Q: A phenylalanine sits on one of the target's helices, near a leucine and several acidic residues. What is this protein, and what faces it?

A: It is a helix-turn-helix transcriptional regulator from Bacillaceae, and the binder is an antibody Fv. Every structure and binding effect here is computed, not measured.

Q: The target sequence is: MTNETFKLIRLYTGLSQQGFAEKINVGKATVSMIEGGKRPITDNVKSKLASHFDLTDDFFVYLEKMKSISHINNTIK

The starting antibody, numbered sequentially along each chain, is: VH: EVQLVESGGGLVQPGGSLRLSCAASGFRSGHLNIHWVRQAPGKGLEWVASIFDEIELAYYADSVKGRFTISADTSKNTAYLQMNSLRAEDTAVYYCARKSDEEYRRQFHYWGQGTLVTVSS VL: DIQMTQSPSSLSASVGDRVTITCRASQSISNYLAWYQQKPGKAPKLLIYSASTLQSGVPSRFSGSRSGTDFTLTISSLQPEDFATYYCQQTKGNRLTFGQGTKVEIK

Predicted complex (target, then binder):
């Protein structure tokens, strides 16, 4: 899992870093450092995501759309 | 040509362990999103576990959680189901299944042939 | 957990009959519903996805429909090769639950 994908999961839920940390039962610093690229996503964090976040077909549609937008923006530069 | 091939089934005693393999070939995507579905003799289909290699998350049915572990080795295009603390009710044909590369939806377009696991004294 | 209640559990029918199989979801699953056909000793085969979209290569006598949380598989004119067991599956959540199955037998 990339740190970008971790952030996109949070953005999909509509939660702040603090709210997301509380929901998946990790420290806010952990969420902040992962999204800042300063900490890897551990198996413990992945397990907590799987326990508290249900990845549906709607999420995978969202993920593909967000990847498309990122590609277009990079190409325009 | 897309194929899924299961292996590793057999006869095992209660409390024993077994590892199933699902070898995938012919997929365009480098991601290995594999689902295990089992069918007890004369019974219906039961979802067991899923791995989403793209996001590196795994999900389990309550009946197997804590006993089974799904994993993937993308370098070998192979998913594994490690089954520990096996019980008689785990006796089934185990299928691996996958969605089409051309669809983001998770309906199972591709299935393996199945591998039989028998848990008996 | 999303429960899928499939009915009937079995039915007997003749070639040419119209056959209807129903699945009910315990909660809204939108159109995230698939239908599979399984013959003895074989892996399941996908027939319909998104409740009503026919999979490529599947005969047009198969159709699917949705009304709220009720889903229906219809075979308009049963053929000899259609004697099999049919399963519905919800694909909305990560817990990809199946209905109990409907066995279609020769009368």

The first candidate is heavy-chain Y104S with light-chain K92T. Y104, in CDR-H3, rests on target V61, while K92 grazes target T56. Would its grip loosen?

A: No, the predicted grip stays about the same, and the starting design remains the baseline. S104 has no steady contact, and heavy-chain R106 trades its salt bridge from target D57 to D58. The V61 contact seems dispensable in this pairing.

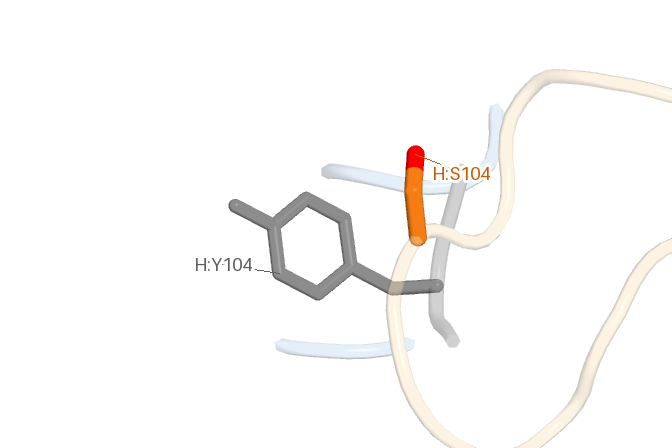
Heavy-chain Y104S, with no target residue close enough to draw; close-ups show old side chains in gray, new ones in orange and target residues in blue. Only one of the repeated predictions is pictured each time, with dashes for its possible hydrogen bonds; the text follows the consensus of the predictions, so the two can differ.

Q: Heavy-chain E54, in CDR-H2, forms a salt bridge with target K67 but lies near the like-charged E64. E54W/Y104S: keep or toss?

A: Toss; predicted binding worsens, and the pose is uncertain. Losing the salt bridge or adding bulk may hurt, though E54W is not tested alone.

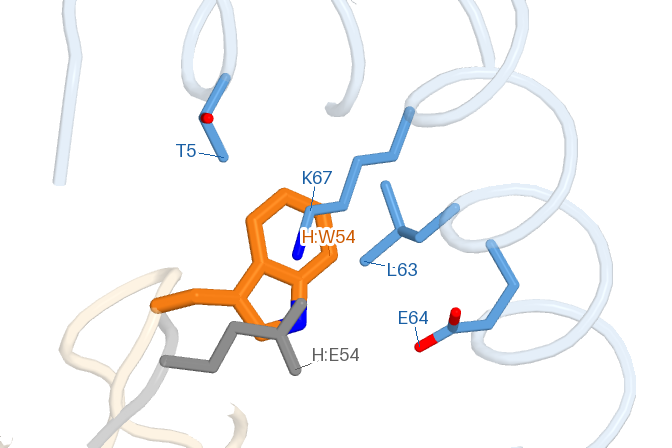
Heavy-chain E54W near target T5, L63, E64 and K67.

Q: Heavy-chain R105 only brushes target D57. Does R105I lose affinity?

A: Yes, predicted affinity falls. No reliable pose emerges, and so faint a contact hardly explains the loss.

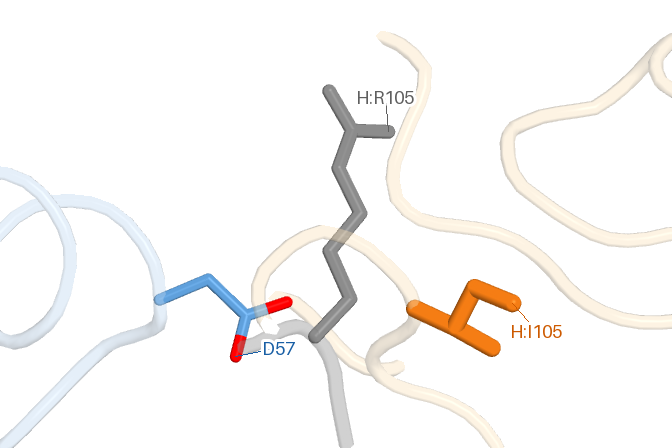
Heavy-chain R105I laid onto the earlier pose, beside target D57.

Q: Is heavy-chain Y104L with light-chain K92S, at the positions facing target V61 and T56, likely to hurt?

A: Yes, the predicted interaction suffers, with no dependable pose. Serine and threonine are tolerated at these respective positions, so lost tyrosine packing alone is a poor explanation.

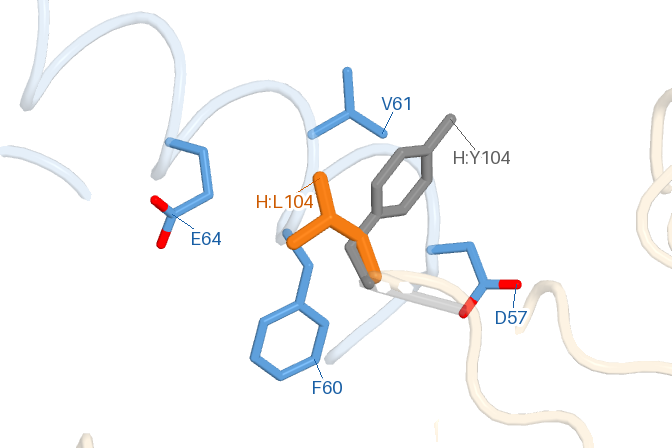
Heavy-chain Y104L near target D57, F60, V61 and E64.

Q: Heavy-chain F52 lies against target F60, while heavy-chain E56 holds target M1 and pairs with K46. Does F52Y/E56D do anything to binding?

A: Yes, it strengthens predicted binding and becomes the baseline. Y52 still meets F60. D56 keeps the M1 backbone hydrogen bond and the K46 salt bridge, and now also packs against K46. The shorter acid may fit more snugly, but either mutation could be responsible.

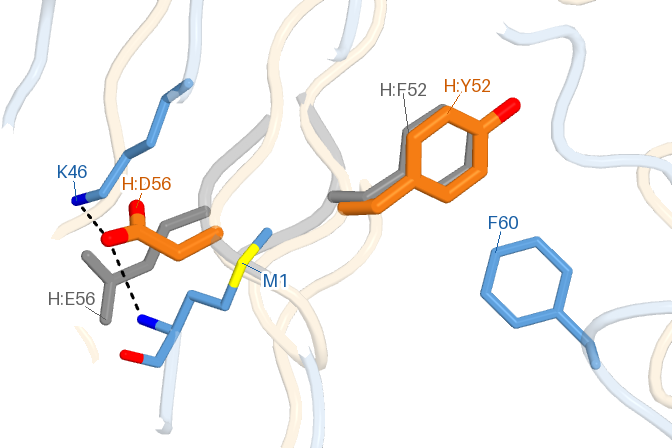
Heavy-chain F52Y/E56D with target M1, K46 and F60.

Q: Heavy-chain Y52 and Y104 cover target F60 and V61. Would Y52G/Y104G loosen the grip?

A: Yes, the predicted grip loosens greatly, and no convincing pose remains. Removing both rings probably uncovers the hydrophobic patch, and glycines may make the loops floppier.

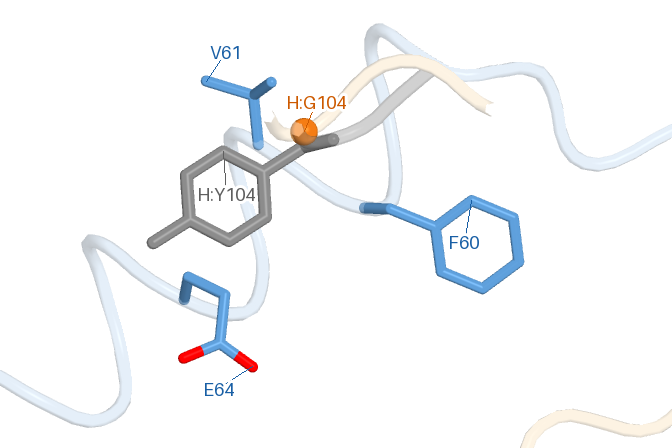
Heavy-chain Y104G near target F60, V61 and E64.

Q: In this baseline, heavy-chain R105 leans on target D57. Keep or toss R105Y?

A: Either; predicted binding is about level, so the baseline stands. Tyrosine also leans on D57, suggesting that a positive charge is not essential here.

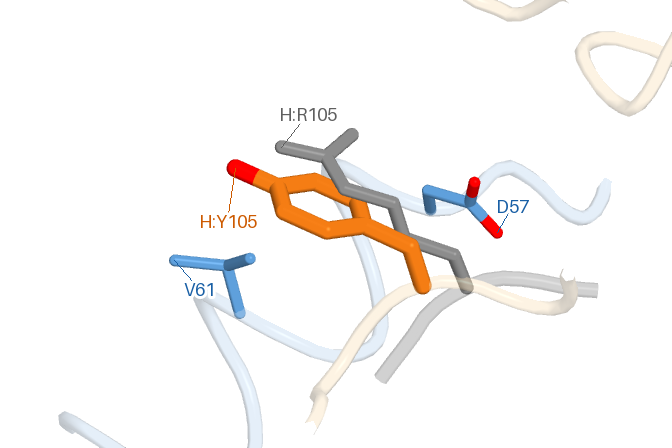
Heavy-chain R105Y beside target D57 and V61.

Q: Light-chain N94, in CDR-L3, touches target D54 and hydrogen-bonds to the L55 backbone. Does N94S lose affinity?

A: No, it gains predicted affinity and is carried forward. Serine hydrogen-bonds to D54, and heavy-chain Y59 picks up a bond to the L55 backbone, although heavy-chain E54 loses its bridge to target K67. A smaller polar group probably nestles better against this target loop.

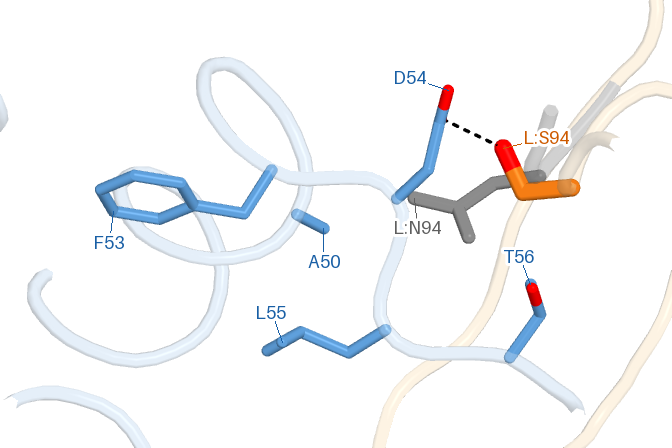
Light-chain N94S with target A50, F53, D54, L55 and T56.

Q: Neither heavy-chain H31 nor R105 now has a steady target contact. Is H31D/R105F likely to hurt?

A: Yes, predicted binding declines. F105 reaches target D57 and D31 touches nothing steadily, while heavy-chain E54 and I55 slip off target F60. That shift may matter, but neither mutation can be singled out.

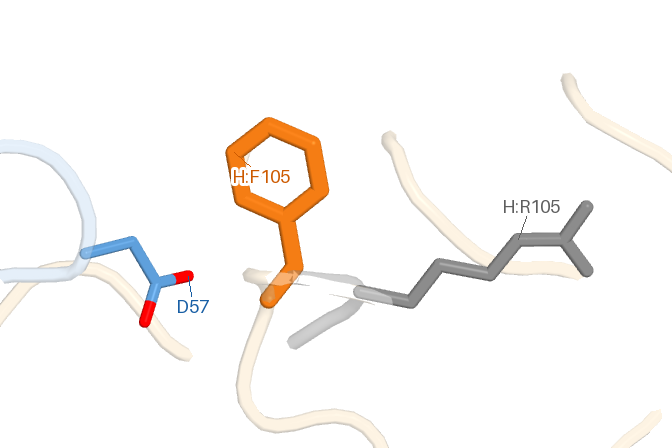
Heavy-chain R105F beside target D57.

Q: Heavy-chain L57 sits among target M1, K46 and L55. Does L57Y change binding?

A: Yes, predicted binding weakens sharply, leaving no trustworthy pose. A rigid, bulky ring probably cannot fit the space that leucine fills.

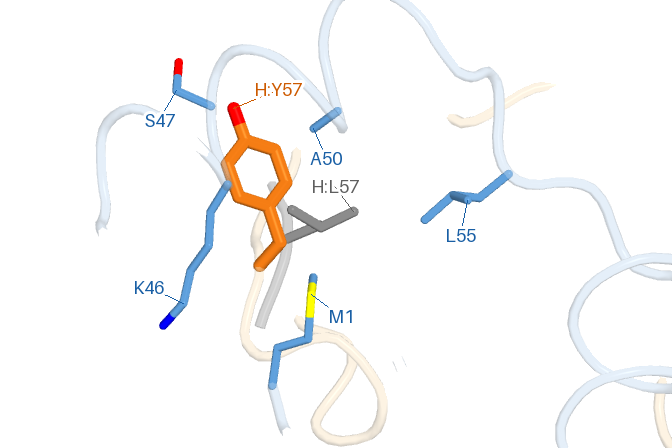
Heavy-chain L57Y among target M1, K46, S47, A50 and L55.

Q: Heavy-chain K99 forms a salt bridge with target D57. Would K99Y lose grip?

A: Yes, the modelled grip loosens. Tyrosine makes no lasting contact, so the lost charge pairing is the likely cost.

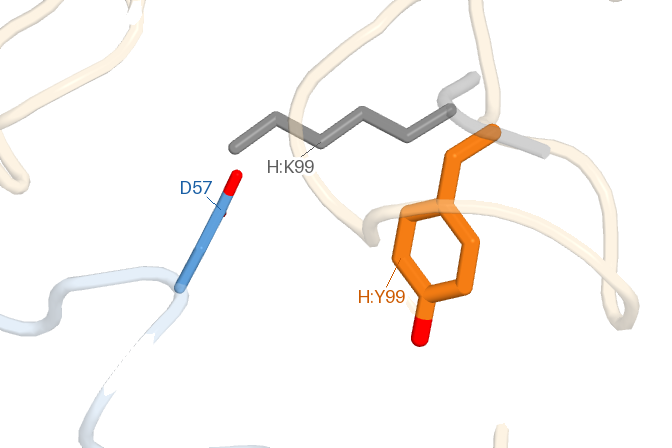
Heavy-chain K99Y near target D57.

Q: Heavy-chain E102 has no steady partner, and light-chain G93 skims target T56. Keep or toss E102L/G93R?

A: Toss; computed binding worsens. L102 stays unengaged. R93 gains a salt bridge with target D54, but heavy-chain Y59 loses its bond to the L55 backbone. The new side chain may displace its neighbours.

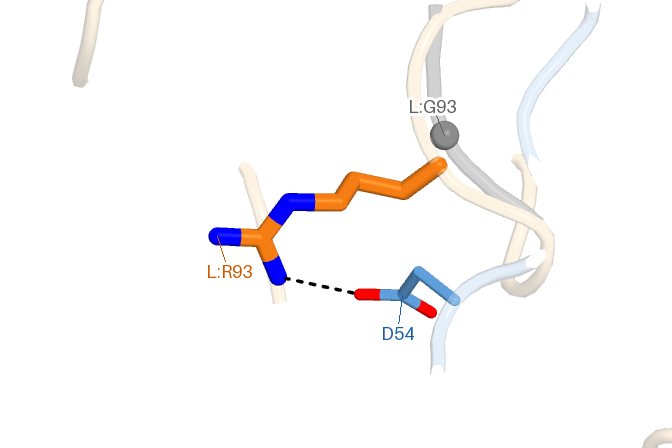
Light-chain G93R beside target D54.

Q: Does light-chain G93D alone, at that same spot by target T56, lose affinity?

A: Yes, predicted affinity drops. The aspartate lies near target D54, where repulsion is plausible. Since both charges fare poorly, glycine's small size or backbone freedom may matter more.

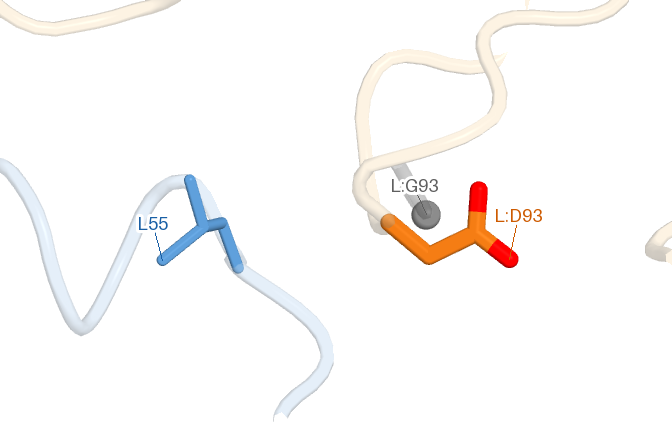
Light-chain G93D near target L55.

Q: Is pairing heavy-chain E102L with light-chain Y32K likely to hurt? E102 has no steady contact, and Y32, in CDR-L1, now just grazes target D58.

A: No, it is predicted to help, and both mutations join the baseline. K32 forms a salt bridge with target D57, while L102 still has no steady partner. The charge pair is the likelier cause, though it is not isolated.

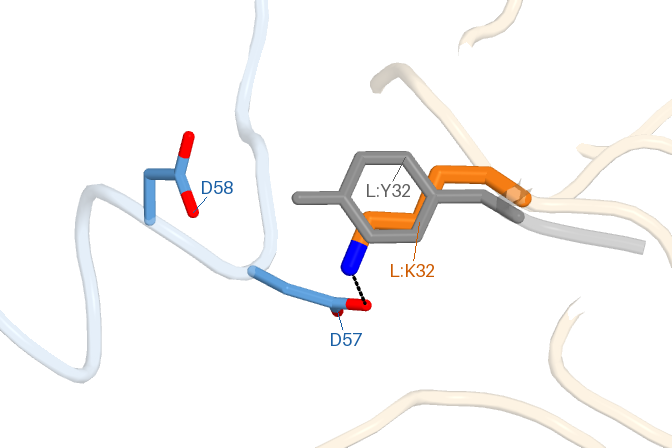
Light-chain Y32K with target D57 and D58.

Q: Heavy-chain E103 makes no steady contact, and light-chain G93 now lightly touches target D54 and L55. Does E103L/G93R affect binding?

A: Yes, predicted binding is much weaker. L103 meets target E64 and R93 pairs with D54, but light-chain S94 loses its backbone-to-backbone bond with L55, and heavy-chain Y104 and R105 leave D57. Crowding at position 93 could again contribute, as could placing leucine against an acid.

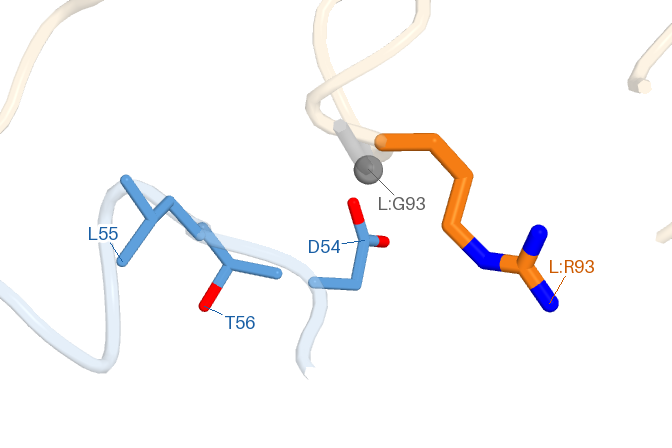
Light-chain G93R with target D54, L55 and T56.

Q: Which design comes out best overall?

A: The one carrying heavy-chain F52Y/E56D/E102L and light-chain Y32K/N94S. Its predicted binding is far better than the starting design's, though the modelled interface is only moderately certain.

Its sequence is: VH: EVQLVESGGGLVQPGGSLRLSCAASGFRSGHLNIHWVRQAPGKGLEWVASIYDEIDLAYYADSVKGRFTISADTSKNTAYLQMNSLRAEDTAVYYCARKSDLEYRRQFHYWGQGTLVTVSS VL: DIQMTQSPSSLSASVGDRVTITCRASQSISNKLAWYQQKPGKAPKLLIYSASTLQSGVPSRFSGSRSGTDFTLTISSLQPEDFATYYCQQTKGSRLTFGQGTKVEIK

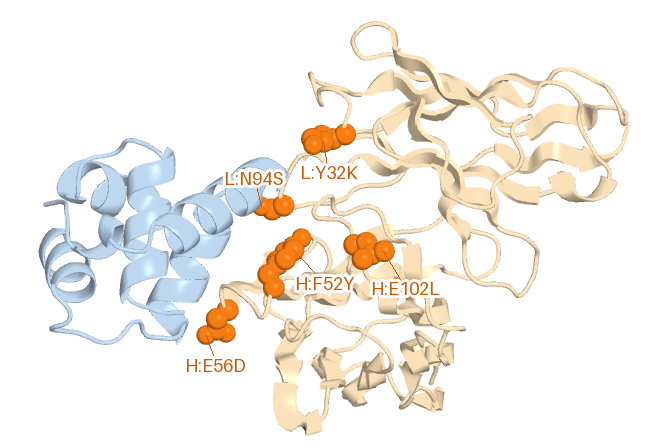
The final complex, with the target in pale blue, the antibody in pale orange and the changed side chains as orange spheres.

Q: What does this target want from a binder?

A: The predictions favor hydrophobic cover over target L55 and F60, supplied by an aromatic ring at heavy-chain 52 together with I55 and Y59. Leucine suits heavy-chain 57, beside a short acid at 56 that holds target M1 and K46. Target D57 favors positive partners, with salt bridges from heavy-chain K99, heavy-chain R106 and light-chain K32 appearing along the way. The target loop from F53 to L55 suits a small hydrogen-bonding serine at light-chain 94, with glycine kept at 93.

They disfavor a bulky ring at heavy-chain 57, tyrosine in place of heavy-chain K99, stripping both heavy-chain rings at 52 and 104, and either charge at light-chain 93, even when it adds a salt bridge.